# A minibinder against a DUF4288 domain-containing protein

The binder covers a patch of β-strands and neighbouring loops on its target, a DUF4288 domain-containing protein. This surface mixes tyrosine, histidine and tryptophan rings with aliphatic and acidic side chains. Every structure and effect described here is a prediction, and none rests on a binding measurement.

Target sequence, possibly a single domain of the protein: MQHNMYAVKLLFESVHSGEPDSTKMDGHYEENHDTLFEESIILVKASSSEEAHALSEQIAIQSEHTYVNMYDEQITWKFRKVLHVFELDDTSFETGKELYARFLHVKKNETVDTIVQTYYPEYK

Starting binder, 78 residues: GVEVLGLTVGSSIYGFLLIKLSFKKDGQWKAVYVELPYKPEESSKEEIISSLKAVAEANISDEEIRDALIEEVEKYLQ

Structure prediction before any mutation:
């Protein structure tokens, strides 16, 4: 059976549950209006992109993790979606090897700065 | 043992330090997360490490994983 290597991008959401300890609540808690997601890329060995997708879902569900934060909220990183399956042409790793690629269509008048600010605001 | 892949450092939804250690143990890739009640630009290294040790002791049962996490965060803060 022939296997190929895939780079698979996963999306996880930080899900908050349980009752926070009211004695620990502060202005940072009250000012919060954001949600948090994690993108993660994993390697998957499979015989097809369809198999890689299915295996990556299994791995992602098994990777779901729960802990308690400073407010005693229960935090669960929940798997949400396989975003992309990218087949790698070989298994060697060296400087310059492409591990992931996709084309993005953006409007003509968008700038690099606008794209970075929209999708990668933590990078200036 | 524990084979460290890397450390991801960011902020929780409340703006406090969020740390993820990615590692391999017992043939499996795993991760652990900790949240600390400090902002990185507003706290000393000593305060962050002291808090990390307490949070790790409380939330991570495996000593090798705790030690790896502390070591990687210490390197990050250098």
């Amino acid at each position: 059976m022939q296997h190929n290597m895939y780079a698979v991008k996963l999306l996880f959401e930080s899900v908050h549950s349980g009752e926070p300890d009211s004695t620990k609540m502060d202005g940072h808690y009250e000012e919060n209006h954001d949600t948090l997601f994690e993108e993660s890329i994993i390697l998957v060995k499979a015989s097809s992109s369809e198999e890689a997708h299915a295996l990556s879902e299994q791995i992602a569900i098994q990777s779901e993790h729960t802990y308690v934060n400073m407010y005693d909220e229960q935090i669960t990183w929940k798997f949400r979606k396989v975003l992309h399956v990218f087949e790698l042409d070989d298994t060697s790793f060296e400087t310059g090897k492409e591990l992931y690629a996709r084309f993005l269509h953006v409007k003509k008048n968008e700038t690099v700065d606008t794209i970075v600010q929209t999708y990668y605001p933590e990078y200036k | 043992g524990v084979e460290v892949l890397g450390l991801t450092v960011g902020s929780s939804i409340y703006g406090f330090l969020l740390i993820k250690l990615s590692f391999k143990k017992d043939g499996q890739w795993k991760a652990v997360y900790v949240e600390l009640p400090y902002k990185p630009e507003e706290s000393s290294k000593e305060e962050i490490i002291s808090s990390l040790k307490a949070v790790a002791e409380a939330n991570i049962s495996d000593e090798e994983i705790r030690d790896a996490l502390i070591e990687e965060v210490e390197k990050y803060l250098q």

At the start, the binder's loop residues I13 and Y14 meet the target around H16. On binder strand 2, F16 rests against target loops and K20 forms a salt bridge with target E38. On strand 3, Y33 and E35 both contact target Y67.

Each round applies changes to the baseline, the best design so far. Changes always refer to binder residues.

## The central strands and their flanking loops

Round 1 combines S12→K in strand 1 with F16→G in strand 2, and predicted affinity decreases. In the baseline, S12 only grazes target L36, while F16 lies against target H28 and M70. The variant cannot be placed reliably on the target. Glycine removes the ring and tends to weaken strands, a plausible cause, but the lysine may also contribute.

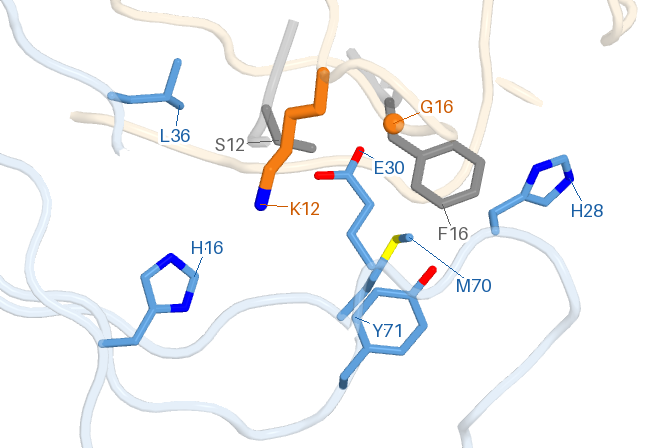
S12→K and F16→G near target H28, L36 and M70, with old side chains in gray, new ones in orange and target residues in blue. These views use one predicted model apiece and draw its polar contacts as dashes; some don't hold up in repeat predictions, and the text doesn't count them.

Round 2 makes F16→M alone, and predicted affinity stays about the same. Methionine meets target H28 and M70 just as phenylalanine does, suggesting that nonpolar bulk matters more here than aromaticity. The baseline keeps F16.

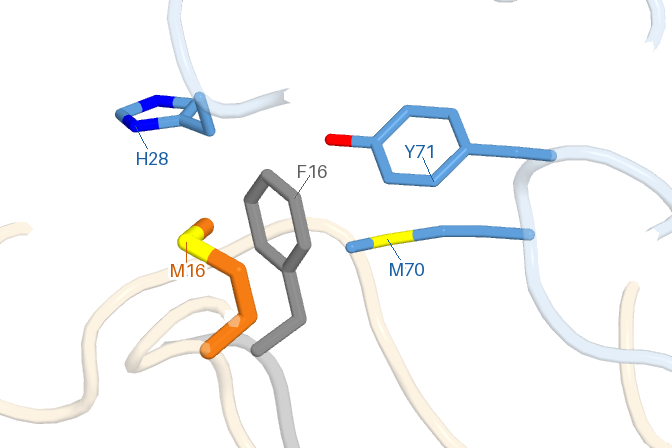
F16→M beside target H28, M70 and Y71.

In round 3, V32→E on strand 3 is expected to hurt. Valine has only marginal contact with target H65, and the variant has no dependable bound model, so contacts do not explain the result. Glutamate's weaker preference for strands may play a part.

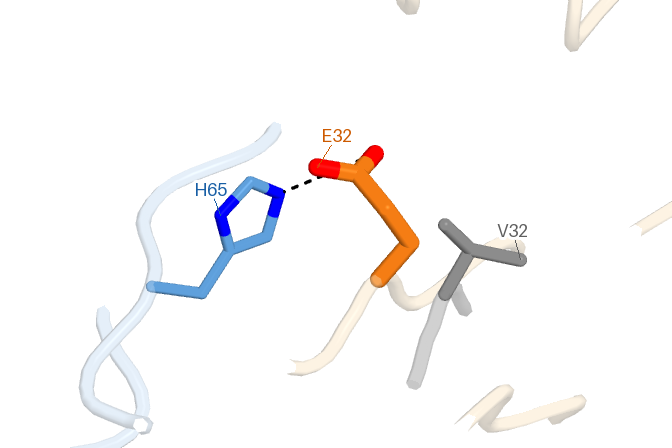
V32→E next to target H65.

Round 4 pairs F16→R with L18→K, both on strand 2, and the predicted effect is negative. F16 covers target H28 and M70, and L18 sits at the fringe of target L36, Y67 and W77. How the variant would dock is uncertain. Positive charges are probably costly to bury against this largely uncharged patch.

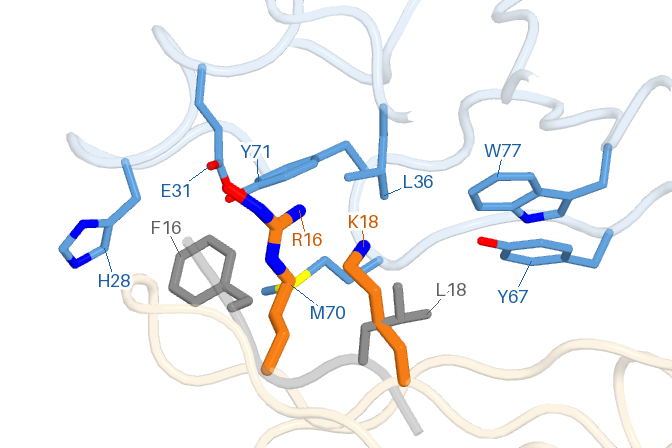
F16→R and L18→K among target H28, L36, Y67, M70 and W77.

P37→F, in the loop after strand 3, is expected to reduce affinity in round 5. Proline nestles against target M70, whereas the phenylalanine variant finds no clear placement. The larger ring may not fit, or the loop may depend on proline's rigidity.

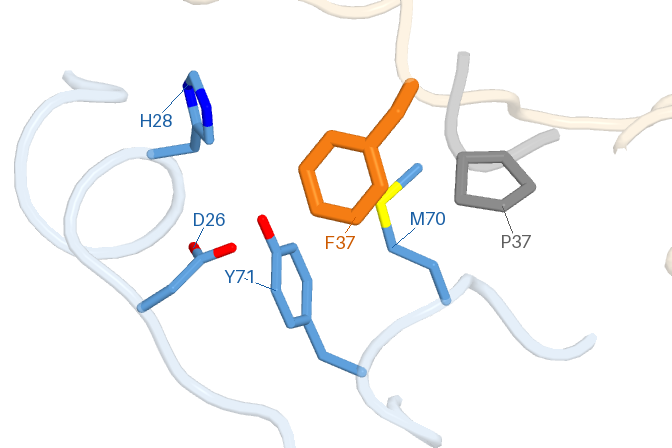
P37→F near target D26, H28, M70 and Y71.

With S12→M and Y14→D in round 6, predicted affinity decreases. S12 makes little contact, but Y14 lies against target H16, Y29 and Y71 and hydrogen-bonds to target E73. No trustworthy complex emerges for the variant. Aspartate would remove the ring and bring negative charge near that glutamate, although its effect is not separated from the methionine's.

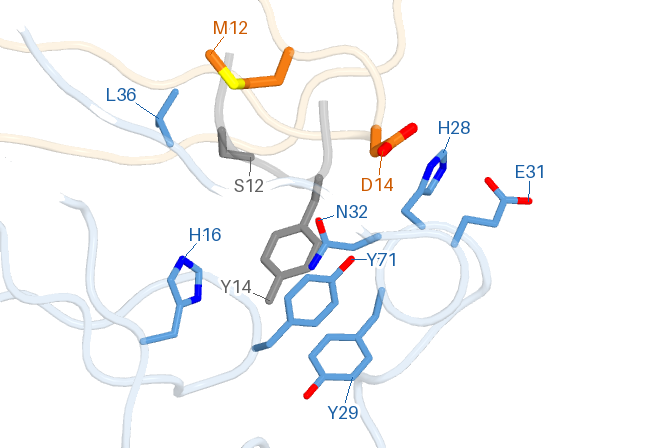
S12→M and Y14→D laid onto the baseline pose, with target H16, Y29, L36 and Y71.

Round 7 introduces E35→L and P37→H, which together are expected to reduce affinity sharply. In the baseline, E35 leans on target Y67 and hydrogen-bonds to it, while P37 meets target M70. The variant's binding mode is unresolved. Leucine's side chain cannot supply that bond and histidine frees the loop backbone, so either could be responsible.

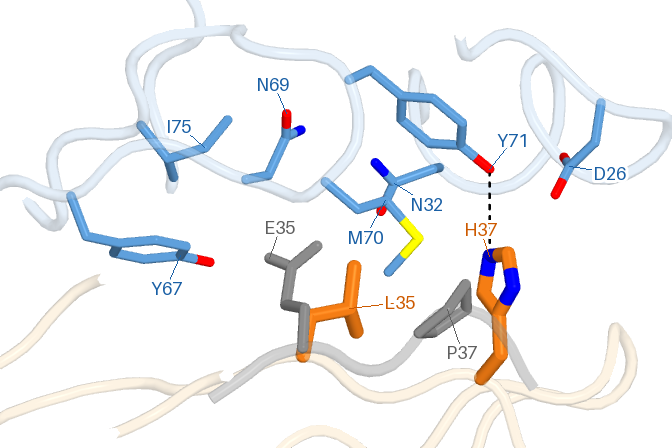
E35→L and P37→H around target Y67, N69 and M70.

Round 8 brings S12→V and I13→L, and the pair is expected to hurt. Binder I13 contacts target H16 and L36, with S12 just brushing the latter. The variant lacks a reliable pose, leaving no contact-based explanation for the cost of these chemically modest changes.

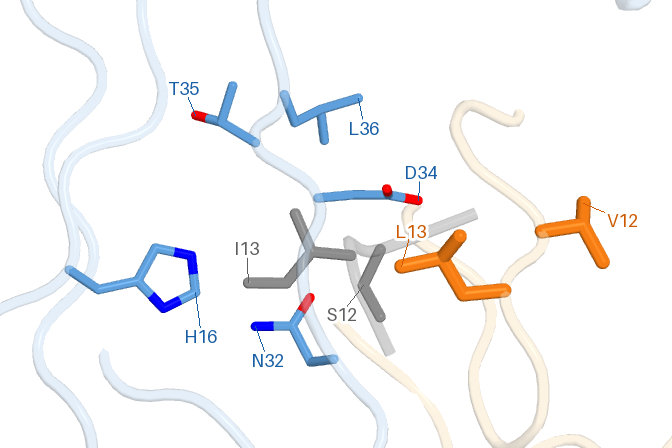
S12→V and I13→L laid onto the baseline pose, with target H16, D34 and L36.

Round 9 makes I13→P in the loop after strand 1, and predicted affinity increases greatly. Proline keeps the contact with target L36 and gives up the one with target H16. The gains appear on strand 3: binder W29 now rests on target I59 and forms a backbone hydrogen bond with target Q62, and binder V32 meets target H65. Proline restricts the backbone, so it may hold the loop in a shape that seats the whole binder better. This design becomes the baseline.

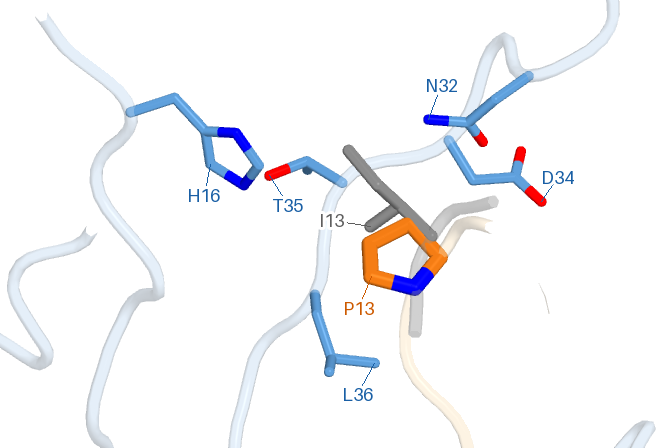
I13→P beside target H16, D34 and L36.

## Strand 3, the target helix and the aromatic patch

In round 10, A31→L and E35→W, both on strand 3, have a strongly negative predicted effect. A31 lies just at the edge of target S63 and H65, and E35 hydrogen-bonds to target Y67. The variant settles into no convincing position. Added bulk or the loss of the polar side chain could account for this.

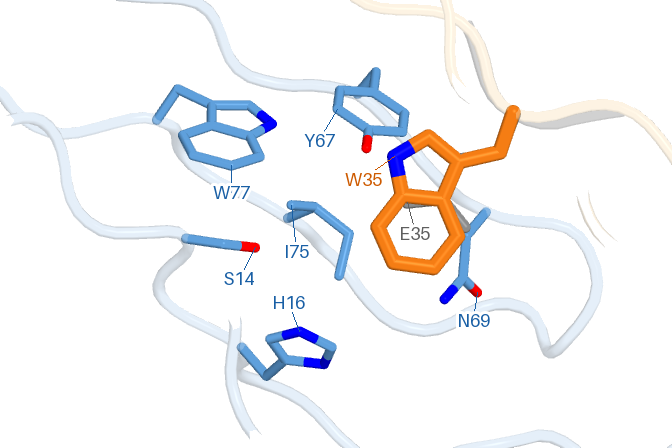
E35→W laid onto the baseline pose, with target Y67, N69 and W77.

Round 11 tries W29→Y, and the predicted effect is neutral. Tyrosine retains the contact with I59 on the target helix and the backbone hydrogen bond with target Q62. It trades packing against Q62 for a bond between its own backbone and that of target S63. Either ring seems adequate, and W29 stays.

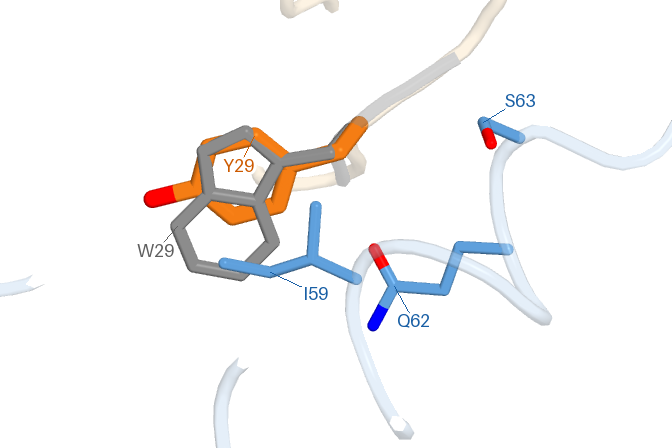
W29→Y against target I59, Q62 and S63.

Round 12 combines Y33→S on strand 3 with K39→I in the following loop, and the pair is expected to enhance affinity. Binder Y33 spans target H65, Y67 and W77 and hydrogen-bonds to target E38. Serine keeps only the Y67 packing and hydrogen-bonds to H65 instead. Binder position 39 remains at the margin of target H28.

Strand 2 also engages more fully: binder F16 gains target Y71, L18 gains target Y67 and K20 gains target H65, although V32 loses that histidine. A smaller side chain may let the surfaces approach more closely, but this round alone cannot assign the credit. Both changes enter the baseline.

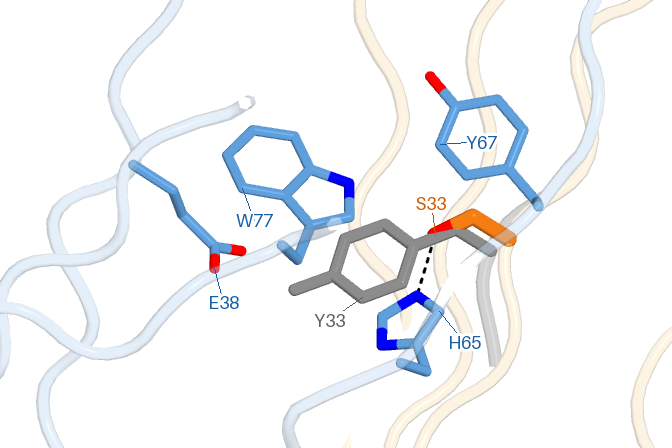
Y33→S among target E38, H65, Y67 and W77.

With P13→Q and S33→I in round 13, predicted affinity decreases steeply. In this baseline P13 touches target H33 and L36; glutamine instead hydrogen-bonds to target H16 and meets target N32. Isoleucine spreads across target H65, Y67 and W77, with a backbone hydrogen bond to H65. Meanwhile binder L18 shifts from target Y67 to W77, and binder K20 and A31 lose target H65. A looser loop and a bulkier strand could both contribute.

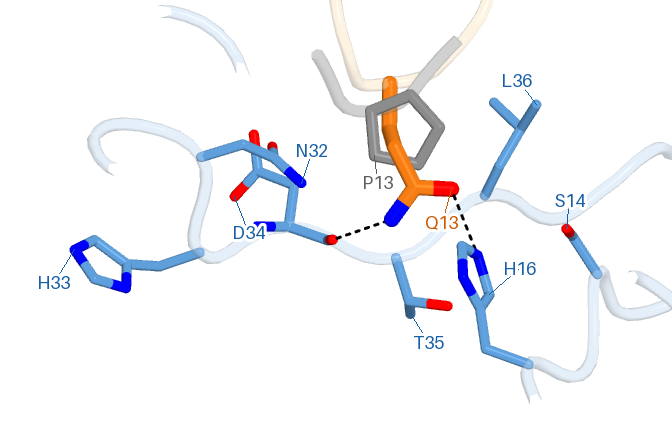
P13→Q near target H16, N32, H33 and L36.

Round 14 makes S33→W alone, which is expected to hurt badly. Tryptophan covers target H65, Y67 and W77 but lacks serine's hydrogen bond. Binder L18 loses target Y67, and binder K20 and A31 lose target H65. New contacts from A31 to target S63 and from V32 to target H65 do not compensate. The large ring appears to act as a wedge, making its own contacts at its neighbours' expense.

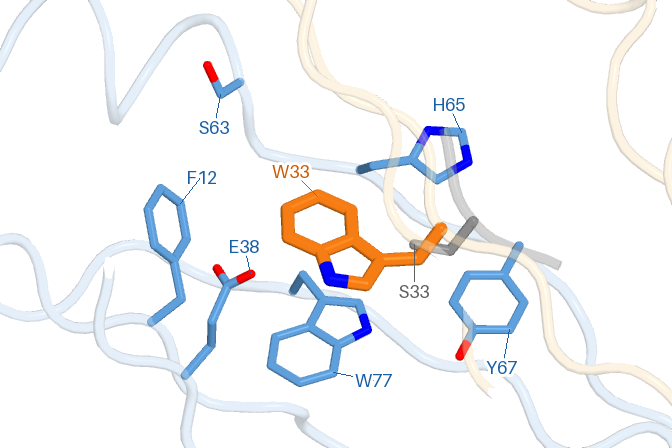
S33→W with target E38, H65, Y67 and W77.

## The rim of the interface and the strand across it

Round 15 joins Y14→W with A31→L, and the predicted effect is strongly negative. Tryptophan touches the same target residues as tyrosine (H16, Y29, E30, H33 and Y71), but its hydrogen bond goes to the backbone of target E30 rather than to E73. Leucine adds target S63 to alanine's contact with H65, while binder K20 loses H65. The missing hydroxyl bond and crowding near the histidine are both plausible causes.

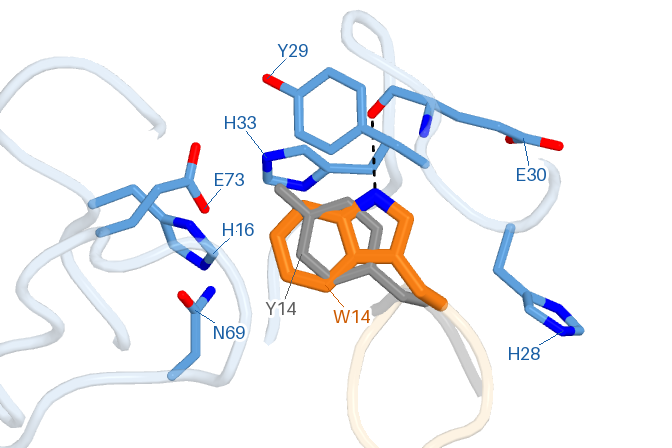
Y14→W among target H16, Y29, E30, H33 and E73.

Round 16 applies W29→Y to the current baseline, leaving predicted affinity essentially unchanged. Both rings lie against target I59 and Q62, and the backbone hydrogen bond with Q62 persists. The helix again seems to accept either aromatic residue, and the baseline retains W29.

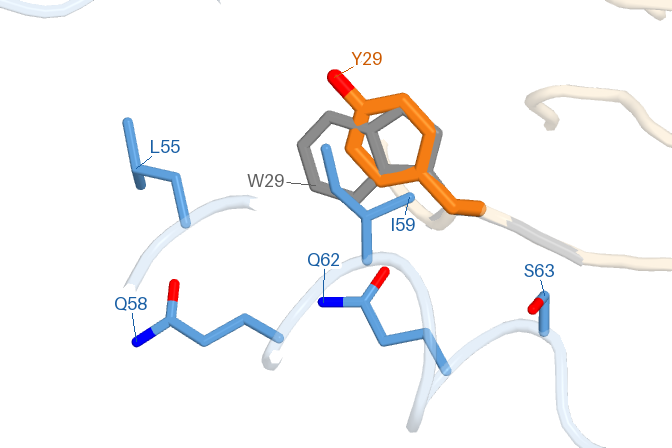
W29→Y beside target L55, Q58, I59, Q62 and S63.

In round 17, W29→Y together with S33→Y is expected to reduce affinity. Binder Y29 behaves as in round 11. Binder Y33 recovers its hydrogen bond to target E38 and its contacts with target H65, Y67 and W77. Around target H65, binder V32 regains contact, A31 swaps packing for a backbone hydrogen bond, and K20 loses contact. Binder L18 also leaves target Y67. Because W29→Y alone is neutral and I39 is still present, the loss points to position 33 and supports serine as a source of the gain in round 12.

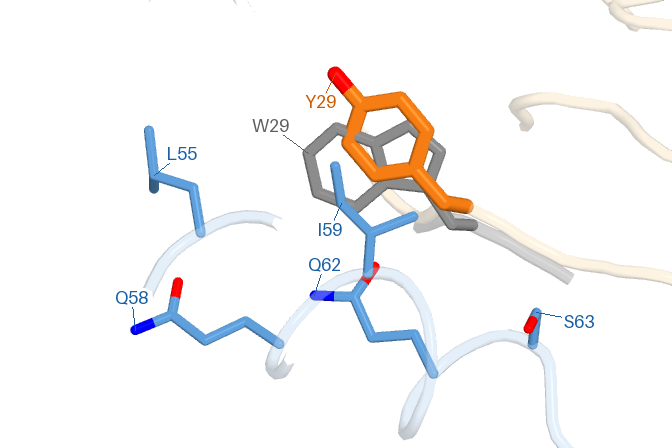
W29→Y with target Q58, I59, Q62 and S63.

Q28→E on strand 3, in round 18, is expected to make little difference. Both side chains only skim target Q62, and binder A31 picks up a contact with target S63. This peripheral position probably leaves the new charge in water. The change is not carried forward.

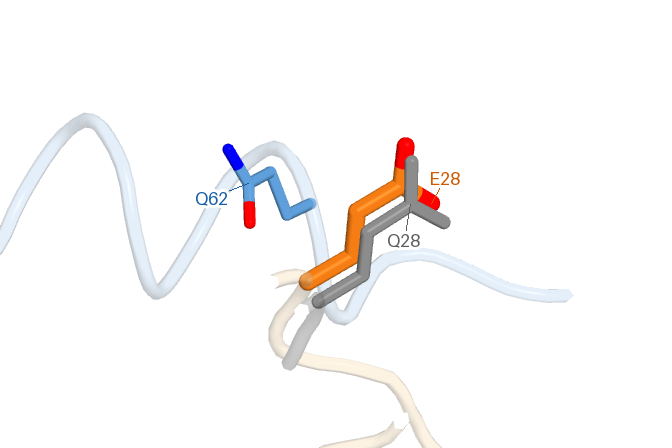
Q28→E next to target Q62.

Round 19 pairs S11→N on strand 1 with E35→L on strand 3, and predicted affinity decreases markedly. S11 has a faint contact with target L36, whereas asparagine has no consistent partner. E35 rests against target N69 in this baseline, as does leucine. Nearby, binder P13 loses target L36, and binder Y14 loses target H16 and Y29 while gaining E31. Binder S33 adds a backbone hydrogen bond with target H65. The disturbed loop may explain the decline, though either change could cause it.

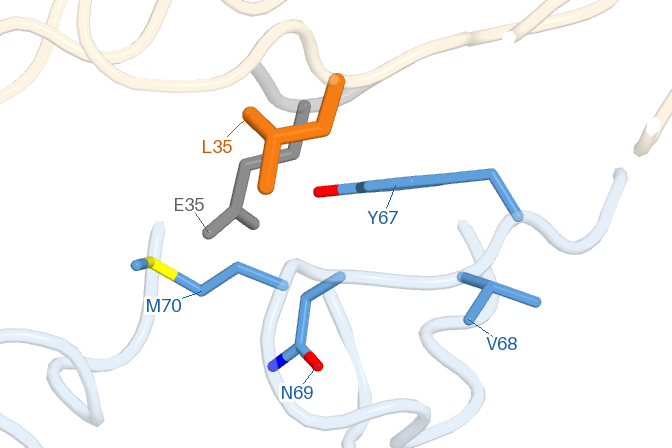
E35→L near target Y67, V68, N69 and M70.

## The whole interface

The best design is the baseline from round 12, carrying I13→P, Y33→S and K39→I. Its predicted affinity is far higher than that of the starting binder, and its interface is modelled with confidence.

Final binder: GVEVLGLTVGSSPYGFLLIKLSFKKDGQWKAVSVELPYIPEESSKEEIISSLKAVAEANISDEEIRDALIEEVEKYLQ

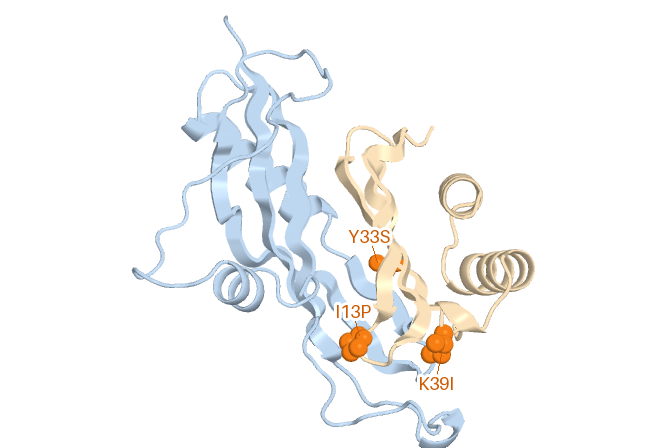
The final complex, with the target in pale blue, the binder in pale orange and side chains that differ from the start as orange spheres.

The predictions favor a binder with a compact centre on strand 3 and larger side chains around it. At binder position 33 they prefer serine, which hydrogen-bonds to target H65 and appears to leave room for L18 against target Y67 and for K20 and A31 against target H65. Target E38 is satisfied by a salt bridge from binder K20 and a hydrogen bond from binder T8.

Toward the target loops, they favor proline at binder position 13 and tyrosine at 14, bonded to target E73. Binder position 16 suits phenylalanine or methionine against target H28 and M70, with P37 alongside. At the target helix, binder position 29 accepts tryptophan or tyrosine.

The predictions argue most directly against large rings at binder positions 33 and 37 and glutamate at 32. They also disfavor designs that replace Y14 or E35, enlarge A31, put glycine at 16, or place positive charges at 16 and 18, although that evidence comes only from paired changes.